Biochemist: The target is an archaeal RelE/ParE family toxin from a type II toxin-antitoxin system. Its sequence: MYKVVFTAKARKQLVELPRPVAKRIVEKVEELAMDPFSQDIKKLAGMAFYRLRVGDYRIIFDMKNDELLVLIIKVGHRKEIYK

The starting antibody Fv: VH: EVQLVESGGGLVQPGGSLRLSCAASGFTISDYFMNWVRQAPGKGLEWVGEILNKFFLSTTHYAESVKGRFTISRDDSKNSLYLQMNSLKTEDTAVYYCAREPAYSILVKTPDSNKFPWGQGTTVTVSS VL: DIVMTQTPLSLSVTPGQPASISCKSSQSYDSENGKSYLNWVLQKPGQSPQRLIYEASNRDSGVPDRFSGSGSGTDFTLKISRVEAEDVGVYYCMQDVRRLTFGQGTKLEIK

Computed backbone of the complex, before any changes:
């Protein structure tokens, strides 16, 4: 099971989302930490990061397998997150 | 088993200050979003403000009618929520309720975590 | 800011008859999962508010099945199939998608 850390930016972005969406994202991140390879993840081309898909929302994260660490970098709507 | 108990209401003159308390039992208050809601005599429910859970940095938000005058805080060691009311006006006269929203984390799994409990209310009267 | 408008504001019902309360919001409560995050709250005389319905149509524990909620988007309805004396009080729609927001309330009385 991976340890999960949210950046201050990611936590602020979560505060701005509709509350049921923020709840679902947190739950999916907890599931990601239990088994990352069972989740809808993708490595981003040209970047060192992954994305987790939660409906129309995306969670951008780094995964450090040697430290068993998932670092949640930012969250947002798919139309806005890659900027 | 889950309980919210407000206290600290009373009679105060316009321009005065008052601090309300909401004691929580049966759950850890810092795991939940907490709200103050008021009801003027013969009127409907009006949201006053909120404090988010610890994960969301205990961020506070206020109704425009109270912004700059009211402050919400939480003391995790006492499992209590507070409403500091300054520069009180006659239109602040109301019964004040604290209320708990359902839990946001799947790690908070109790039979009562999906409930929306309210306290019994405490009465604030702002009058000359 | 979200504005929630209830109609009617007052309702007088003969026992055993149905009642219907409408709530319209200025913004949609769309969700990822098709859920509508609209709540119905009852405040009985001399009591604190209590939630009856969450997610537009789900009854809270202990709420009789004569209460039903429906709707999506911006239009929501609470129905009581057969009004009983214990149902008297003020009914509020409430959204909790963002900061809590209440409708004006609908006072239900028995005539």
């Amino acid at each position: 099971m991976y340890k999960v850390v949210f950046t201050a930016k990611a936590r602020k972005q979560l505060v701005e989302l509709p509350r049921p969406v923020a709840k679902r994202i947190v739950e999916k991140v907890e599931e990601l930490a239990m088994d990352p390879f069972s989740q809808d993840i993708k490595k981003l081309a040209g970047m060192a990061f992954y994305r987790l898909r939660v409906g129309d929302y995306r969670i951008i994260f780094d995964m450090k397998n040697d430290e068993l660490l998932v670092l949640i970098i930012k969250v947002g709507h798919r139309k806005e997150i890659y900027k | 088993e889950v309980q919210l108990v407000e206290s600290g209401g009373g009679l105060v003159q316009p321009g005065g200050s008052l601090r309300l308390s909401c004691a929580a039992s049966g759950f850890t208050i810092s795991d939940y979003f907490m709200n103050w809601v008021r009801q003027a005599p013969g009127k409907g429910l009006e949201w006053v403000g909120e404090i988010l859970n610890k994960f969301f940095l205990s961020t506070t938000h206020y109704a425009e009618s109270v912004k700059g005058r009211f402050t919400i805080s939480r003391d995790d060691s006492k499992n209590s929520l507070y409403l500091q009311m300054n520069s009180l006006k006659t239109e602040d006269t109301a019964v004040y309720y604290c209320a708990r929203e359902p839990a946001y984390s799947i790690l908070v799994k109790t039979p009562d975590s999906n409930k929306f409990p309210w306290g019994q209310g405490t009465t604030v009267t702002v009058s000359s | 800011d979200i504005v929630m408008t209830q109609t009617p504001l007052s309702l007088s019902v003969t026992p055993g008859q149905p009642a219907s309360i409408s709530c319209k919001s200025s913004q949609s409560y769309d969700s990822e999962n098709g859920k509508s995050y609209l709540n119905w709250v009852l405040q009985k005389p001399g009591q604190s508010p209590q939630r009856l319905i969450y997610e537009a149509s789900n009854r809270d524990s202990g709420v009789p099945d004569r209460f039903s909620g429906s709707g999506s988007g911006t239009d929501f309805t609470l129905k009581i199939s057969r009004v009983e004396a214990e149902d008297v009080g003020v009914y509020y729609c409430m959204q909790d998608v963002r900061r809590l927001t209440f409708g004006q309330g609908t006072k239900l009385e028995i005539k």

Where is the site?

Structural biologist: Mostly on helices spanning Arg11 to Glu30, plus nearby strands and loops. Structures here are computed, and each effect reflects a prediction of the interface, not a measurement. Numbering runs sequentially along each chain. Antibody residues are labelled heavy-chain or light-chain; all others are the toxin's.

Biochemist: Explain what histidine in place of heavy-chain Glu50, with asparagine in place of light-chain Glu32, does to binding.

Structural biologist: The first glutamate salt-bridges Arg19; the second hydrogen-bonds to the Gly55 and Asp56 backbone. Predicted binding is essentially unchanged, so the start remains our working design. Asparagine makes little contact, but histidine hydrogen-bonds to Arg19, perhaps compensating partly.

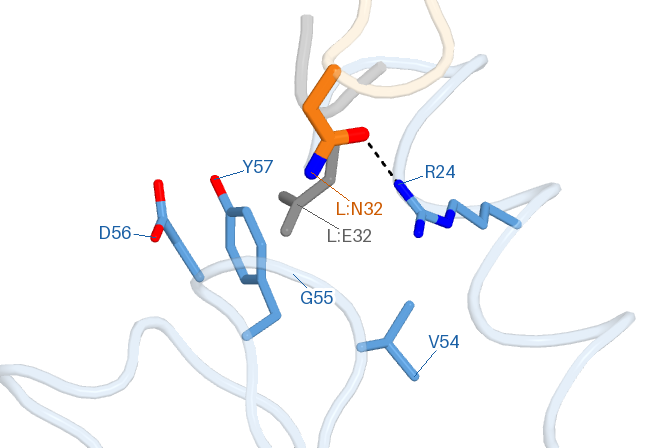
Asparagine (orange) in place of light-chain Glu32 (gray), near toxin Arg24, Gly55 and Asp56 (blue). In every panel, a dashed line is a polar contact in that particular model; the text goes by what most predictions agree on, which may be fewer bonds.

Biochemist: Should glutamine in place of light-chain Asn33 and histidine in place of light-chain Arg98 enter affinity maturation?

Structural biologist: The asparagine grazes Arg24; the arginine, Glu16, Pro18 and Arg19. Optional: modelled binding seems unaffected, so neither stays. Glutamine's new hydrogen bond to Glu31 apparently adds little.

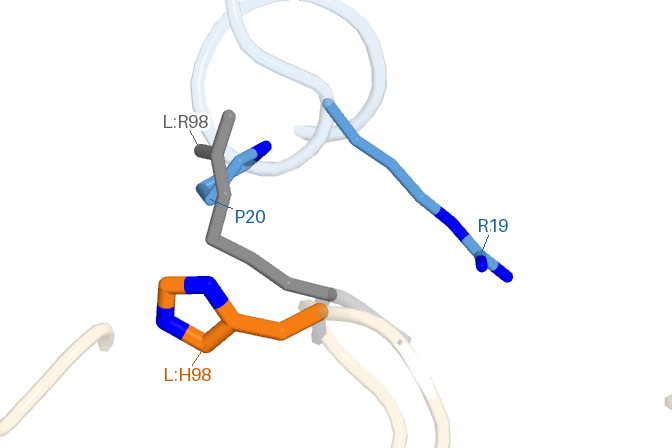
Histidine in place of light-chain Arg98, old binder overlaid, near toxin Arg19 and Pro20.

Biochemist: How does binding shift, if at all, with aspartate in place of light-chain Glu32 and tyrosine in place of light-chain Val97?

Structural biologist: Both originals bond to toxin backbone, glutamate at Gly55 and Asp56, valine at Arg19. Predicted binding shifts upward, and this becomes the working design. Aspartate salt-bridges Arg24, while tyrosine keeps the backbone bond and rests against Pro18 and Pro20. Either could be responsible.

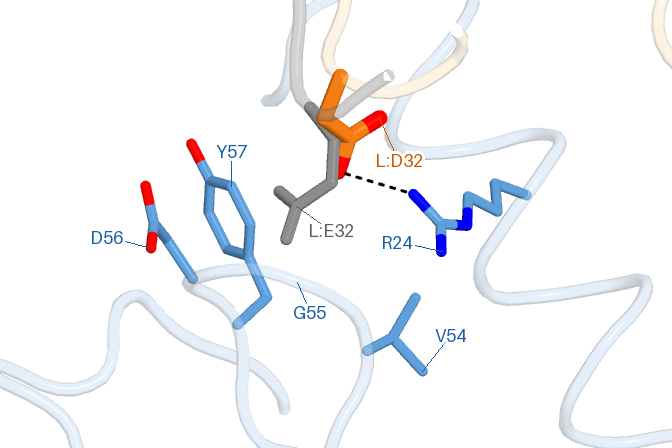
Aspartate in place of light-chain Glu32, near toxin Arg24 and Asp56.

Biochemist: Say we put leucine in place of heavy-chain Phe55. Gain, loss or no real change?

Structural biologist: The ring contacts Phe6, Arg11, Leu14 and Val26. A predicted gain, carried forward. Leucine retains the three hydrophobic partners and may fit among them more comfortably.

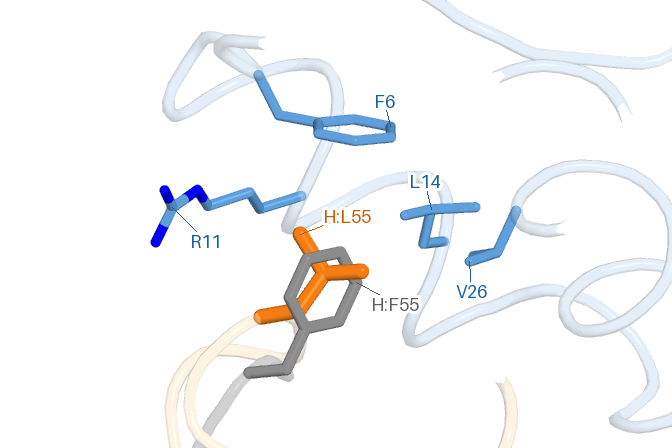
Leucine in place of heavy-chain Phe55, near toxin Phe6, Leu14 and Val26.

Biochemist: What do histidine in place of heavy-chain Phe33 and isoleucine in place of heavy-chain Tyr104 do?

Structural biologist: Both old rings touch Arg19, and tyrosine also Lys23. The pair greatly enhances predicted binding and is kept. Histidine stays against Arg19, isoleucine meets Lys23 and Val26, and heavy-chain Lys54 and Leu55 gain backbone hydrogen bonds to Arg11. Heavy-chain Glu101 also regains a salt bridge to Arg19, suggesting better seating overall.

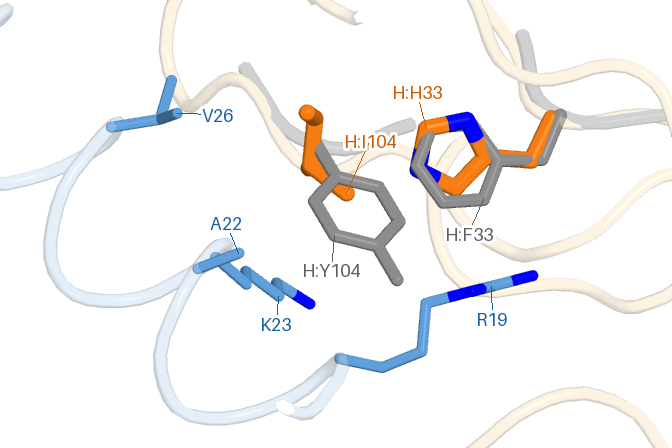
Isoleucine and histidine in place of heavy-chain Tyr104 and Phe33, near toxin Arg19, Lys23 and Val26.

Biochemist: Should we adopt tyrosine in place of light-chain Ser31 and arginine in place of light-chain Asp96?

Structural biologist: Serine touches Pro20; aspartate skims Arg19. Optional: predicted binding holds level, and we leave them out. New packing on Val21 and Arg19 may be offset by losing heavy-chain Glu101's salt bridge.

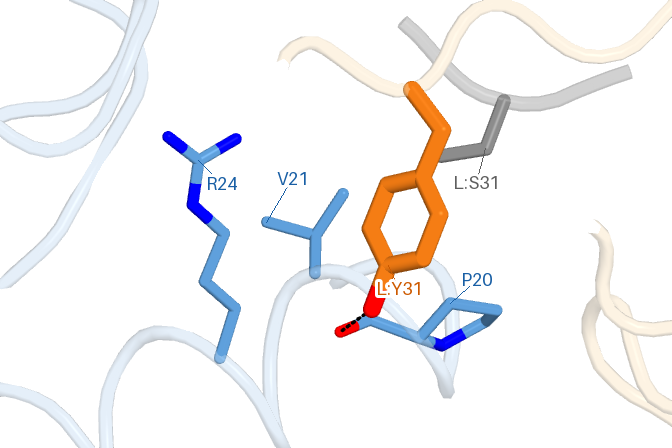
Tyrosine in place of light-chain Ser31, near toxin Pro20 and Val21.

Biochemist: Does binding shift with alanine in place of heavy-chain Leu55 and tryptophan in place of heavy-chain Ile104?

Structural biologist: Leucine covers Phe6, Leu14 and Val26; isoleucine, Lys23 and Val26. Computed binding drops steeply. Alanine only brushes Arg11, and tryptophan lies against Arg19, Ala22 and Lys23. Both leave the hydrophobic patch, the likely cost.

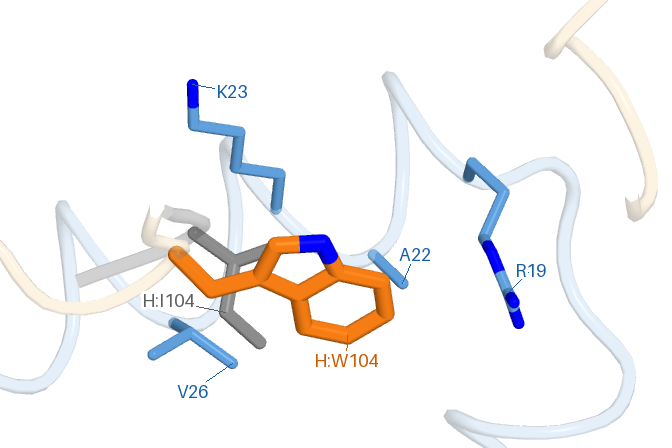
Tryptophan in place of heavy-chain Ile104, near toxin Arg19, Ala22 and Lys23.

Biochemist: Suppose tryptophan goes in place of heavy-chain His33 and asparagine in place of heavy-chain Ile106. Gain, loss or neither?

Structural biologist: Histidine contacts Arg19; isoleucine, Glu27, Glu30 and Met34. A large predicted loss. Tryptophan still meets Arg19, but asparagine gives up packing on Glu30 and Met34, and both backbone bonds to Arg11 disappear. Either replacement might unseat the loops.

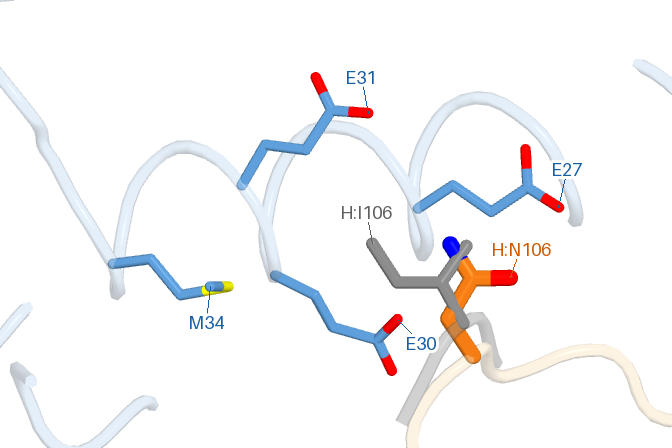
Asparagine in place of heavy-chain Ile106, near toxin Glu27, Glu30 and Met34.

Biochemist: Explain the effect of glycine in place of heavy-chain Leu107 and alanine in place of light-chain Tyr37.

Structural biologist: Leucine leans on Glu30, tyrosine on Pro20. This mutant enhances modelled binding and becomes the working design. Alanine scarcely reaches Pro20, but glycine makes a backbone hydrogen bond to Glu30, and heavy-chain Ile106 now reaches Phe6, Val26 and Val29. Glycine's flexibility may permit that, though its contribution isn't isolated.

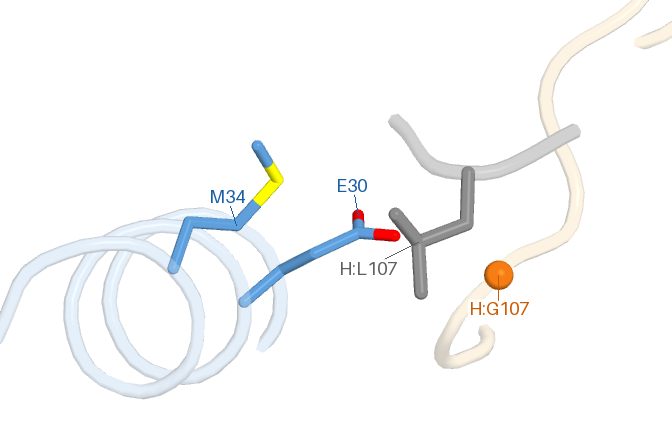
Glycine in place of heavy-chain Leu107, near toxin Glu30 and Met34.

Biochemist: Should proline in place of heavy-chain Leu57 go forward?

Structural biologist: Leucine lies along Arg11 and Lys12. No: it badly undermines predicted binding. Proline hardly contacts Arg11, heavy-chain Lys54 loses its bond there, and heavy-chain Leu55 leaves Leu14. Proline's constrained backbone probably distorts the loop.

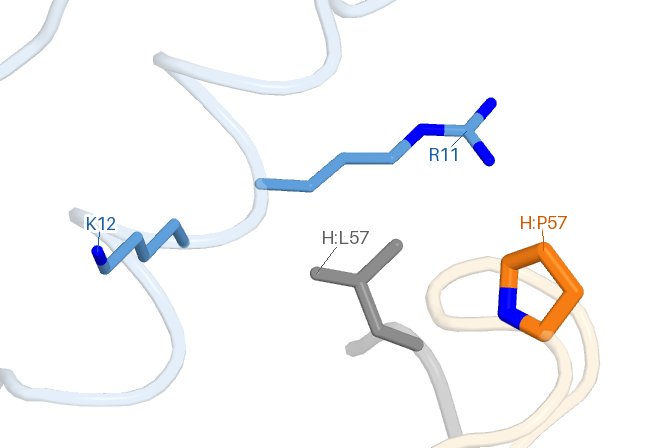
Proline in place of heavy-chain Leu57, near toxin Arg11 and Lys12.

Biochemist: Can you tell me whether leucine in place of light-chain Tyr97 shifts binding?

Structural biologist: Tyrosine covers Pro18 and Pro20 and bonds to Arg19 through the backbone. No real shift is predicted, so tyrosine stays. Leucine preserves that bond and the Pro20 contact, which seemingly suffice.

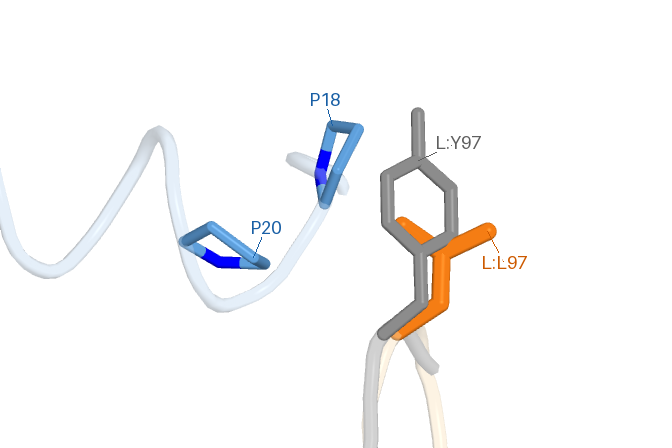
Leucine in place of light-chain Tyr97, near toxin Pro18 and Pro20.

Biochemist: Say we engineer asparagine in place of heavy-chain Leu55 and lysine in place of light-chain Arg98. Gain, loss or neither?

Structural biologist: Leucine occupies the hydrophobic patch; arginine touches Pro18 and bonds to Glu16's backbone. A predicted loss. Lysine keeps only the bond, and asparagine withdraws from the patch, plausibly because it is polar.

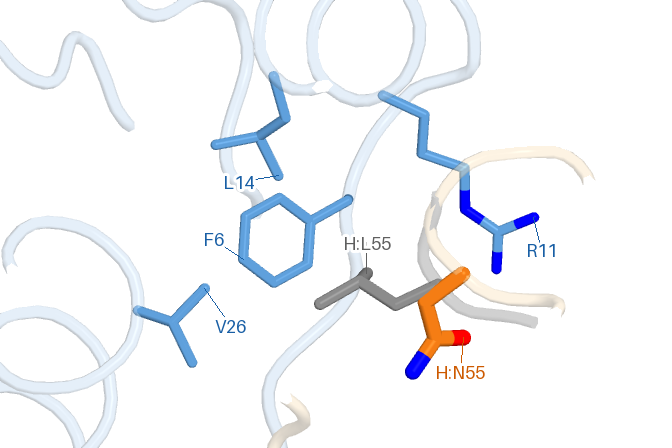
Asparagine in place of heavy-chain Leu55, near toxin Phe6, Leu14 and Val26.

Biochemist: What do glutamate in place of heavy-chain Leu55 and tryptophan in place of heavy-chain Pro102 do?

Structural biologist: Leucine sits on that same patch; proline has no lasting contact. They severely impair computed binding. Tryptophan reaches Lys23, but glutamate merely grazes Phe6 and Arg11, probably because burying a charge is costly.

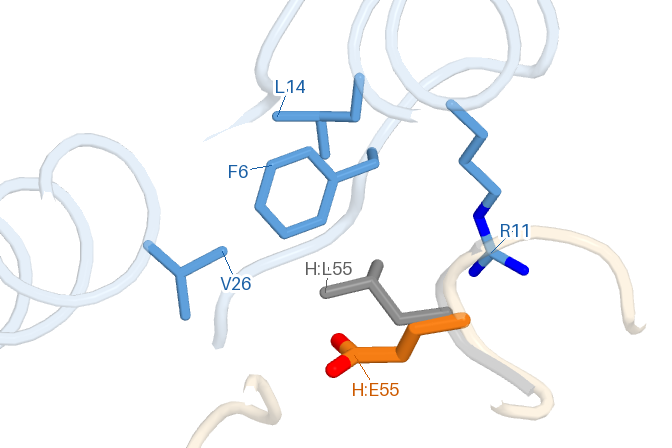
Glutamate in place of heavy-chain Leu55, near toxin Phe6, Arg11 and Leu14.

Biochemist: Do tyrosine in place of heavy-chain Glu50 and phenylalanine in place of heavy-chain Asn114 belong in affinity maturation?

Structural biologist: Glutamate salt-bridges Arg19; asparagine brushes Lys23. Optional: predicted binding seems unaffected, and neither is kept. Tyrosine only skims Arg19 and phenylalanine finds no stable partner, so that bridge appears dispensable.

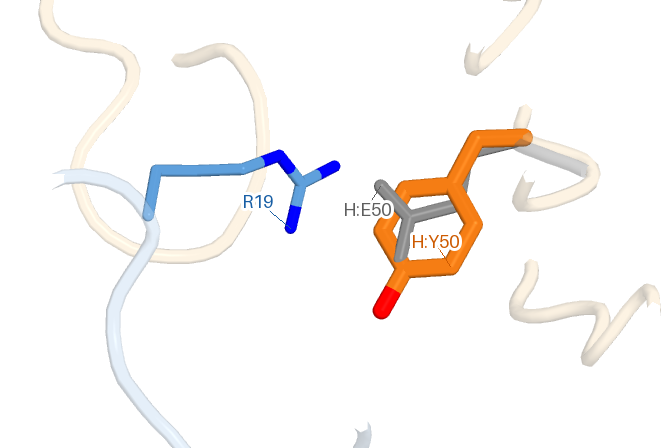
Tyrosine in place of heavy-chain Glu50, near toxin Arg19.

Biochemist: How does binding move, if at all, with tryptophan in place of heavy-chain Leu57 and glycine in place of light-chain Asp96?

Structural biologist: Leucine contacts Arg11 and Lys12; aspartate hardly reaches Arg19. Sharply downward, in the prediction. Glycine remains peripheral, while tryptophan spreads over Phe6, Arg11, Leu14 and Val15. It may displace its neighbours, since both backbone bonds to Arg11 vanish and heavy-chain Leu55 loses Leu14.

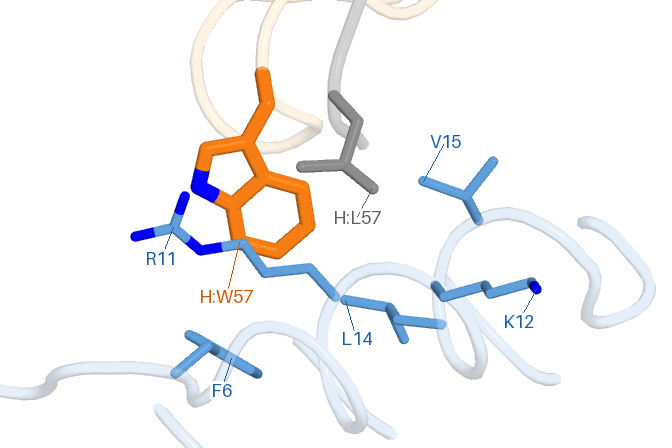
Tryptophan in place of heavy-chain Leu57, near toxin Phe6, Arg11, Leu14 and Val15.

Biochemist: Take phenylalanine in place of light-chain Tyr97. Gain, loss or no real change?

Structural biologist: Tyrosine engages Pro18, Pro20 and Arg19's backbone. No real change is predicted, so it remains. Phenylalanine makes the same contacts, suggesting the hydroxyl is unnecessary.

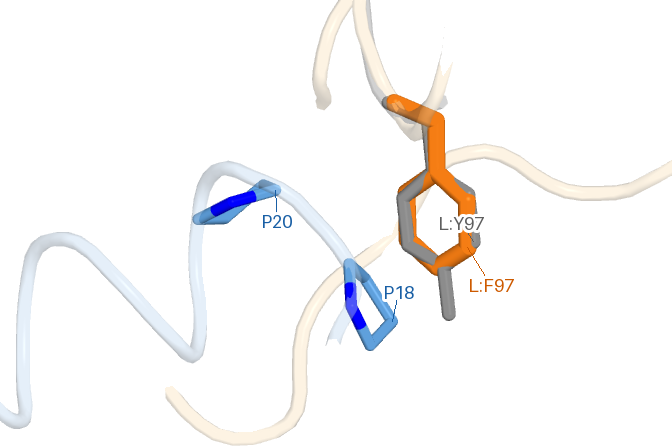
Phenylalanine in place of light-chain Tyr97, near toxin Pro18 and Pro20.

Biochemist: Explain what aspartate in place of light-chain Asn33 and lysine in place of light-chain Arg99 do.

Structural biologist: Asparagine rests on Arg24; arginine grazes Arg19. They leave modelled binding about level and aren't retained. Lysine stays marginal, and aspartate adds a salt bridge to Arg24, perhaps redundant beside light-chain Asp32's.

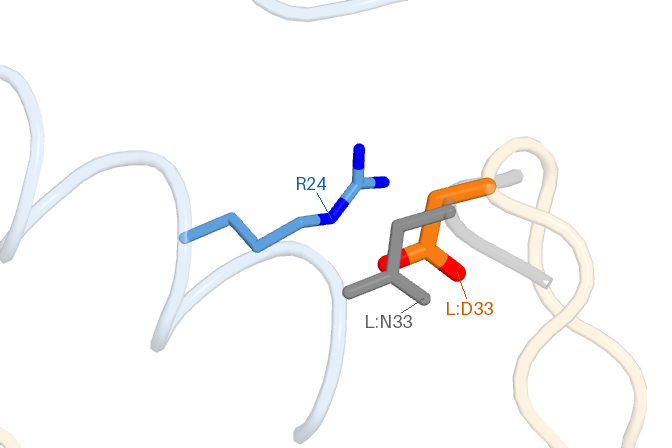
Aspartate in place of light-chain Asn33, near toxin Arg24.

Biochemist: Should we include proline in place of heavy-chain Leu57 with tyrosine in place of light-chain Arg98?

Structural biologist: Leucine meets Arg11 and Lys12; arginine, Glu16 and Pro18. No: this mutant's predicted binding is far weaker. Tyrosine keeps only Pro18, and proline scarcely reaches Arg11. Proline is the likely cause, given its effect alone.

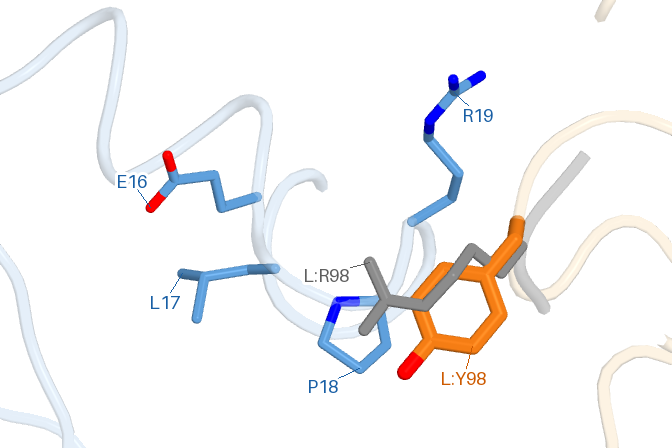
Tyrosine in place of light-chain Arg98, near toxin Glu16 and Pro18.

Biochemist: Which design ranks highest?

Structural biologist: The one carrying heavy-chain His33, Leu55, Ile104 and Gly107 with light-chain Asp32, Ala37 and Tyr97. Its interface is confidently modelled, and its predicted binding far exceeds the start's: VH: EVQLVESGGGLVQPGGSLRLSCAASGFTISDYHMNWVRQAPGKGLEWVGEILNKLFLSTTHYAESVKGRFTISRDDSKNSLYLQMNSLKTEDTAVYYCAREPAISIGVKTPDSNKFPWGQGTTVTVSS VL: DIVMTQTPLSLSVTPGQPASISCKSSQSYDSDNGKSALNWVLQKPGQSPQRLIYEASNRDSGVPDRFSGSGSGTDFTLKISRVEAEDVGVYYCMQDYRRLTFGQGTKLEIK

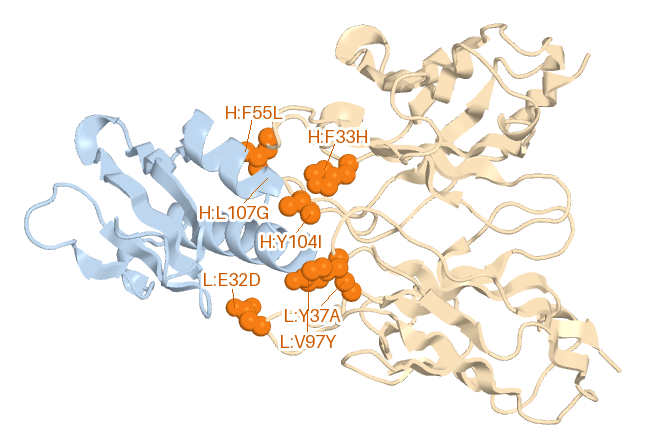
The final complex, toxin pale blue and antibody pale orange, with side chains differing from the start as orange spheres.

Biochemist: So what does this toxin want from a binder?

Structural biologist: The predictions favor aliphatic side chains on the patch of Phe6, Leu14, Val26 and Val29: leucine at heavy-chain 55 and isoleucines at heavy-chain 104 and 106, followed by glycine. Of these, only the leucine is tested alone. They also favor heavy-chain Leu57, with its loop's backbone bonds to Arg11 intact.

Around that core, heavy-chain His33 and Glu101 meet Arg19, light-chain Asp32 pairs with Arg24, and tyrosine, phenylalanine or leucine at light-chain 97 covers Pro20. Extra peripheral polar contacts bring little. The predictions argue against proline at heavy-chain 57 and, from paired replacements only, against tryptophan at heavy-chain 33, 57 or 104, asparagine at heavy-chain 106, and tiny, polar or charged residues at heavy-chain 55.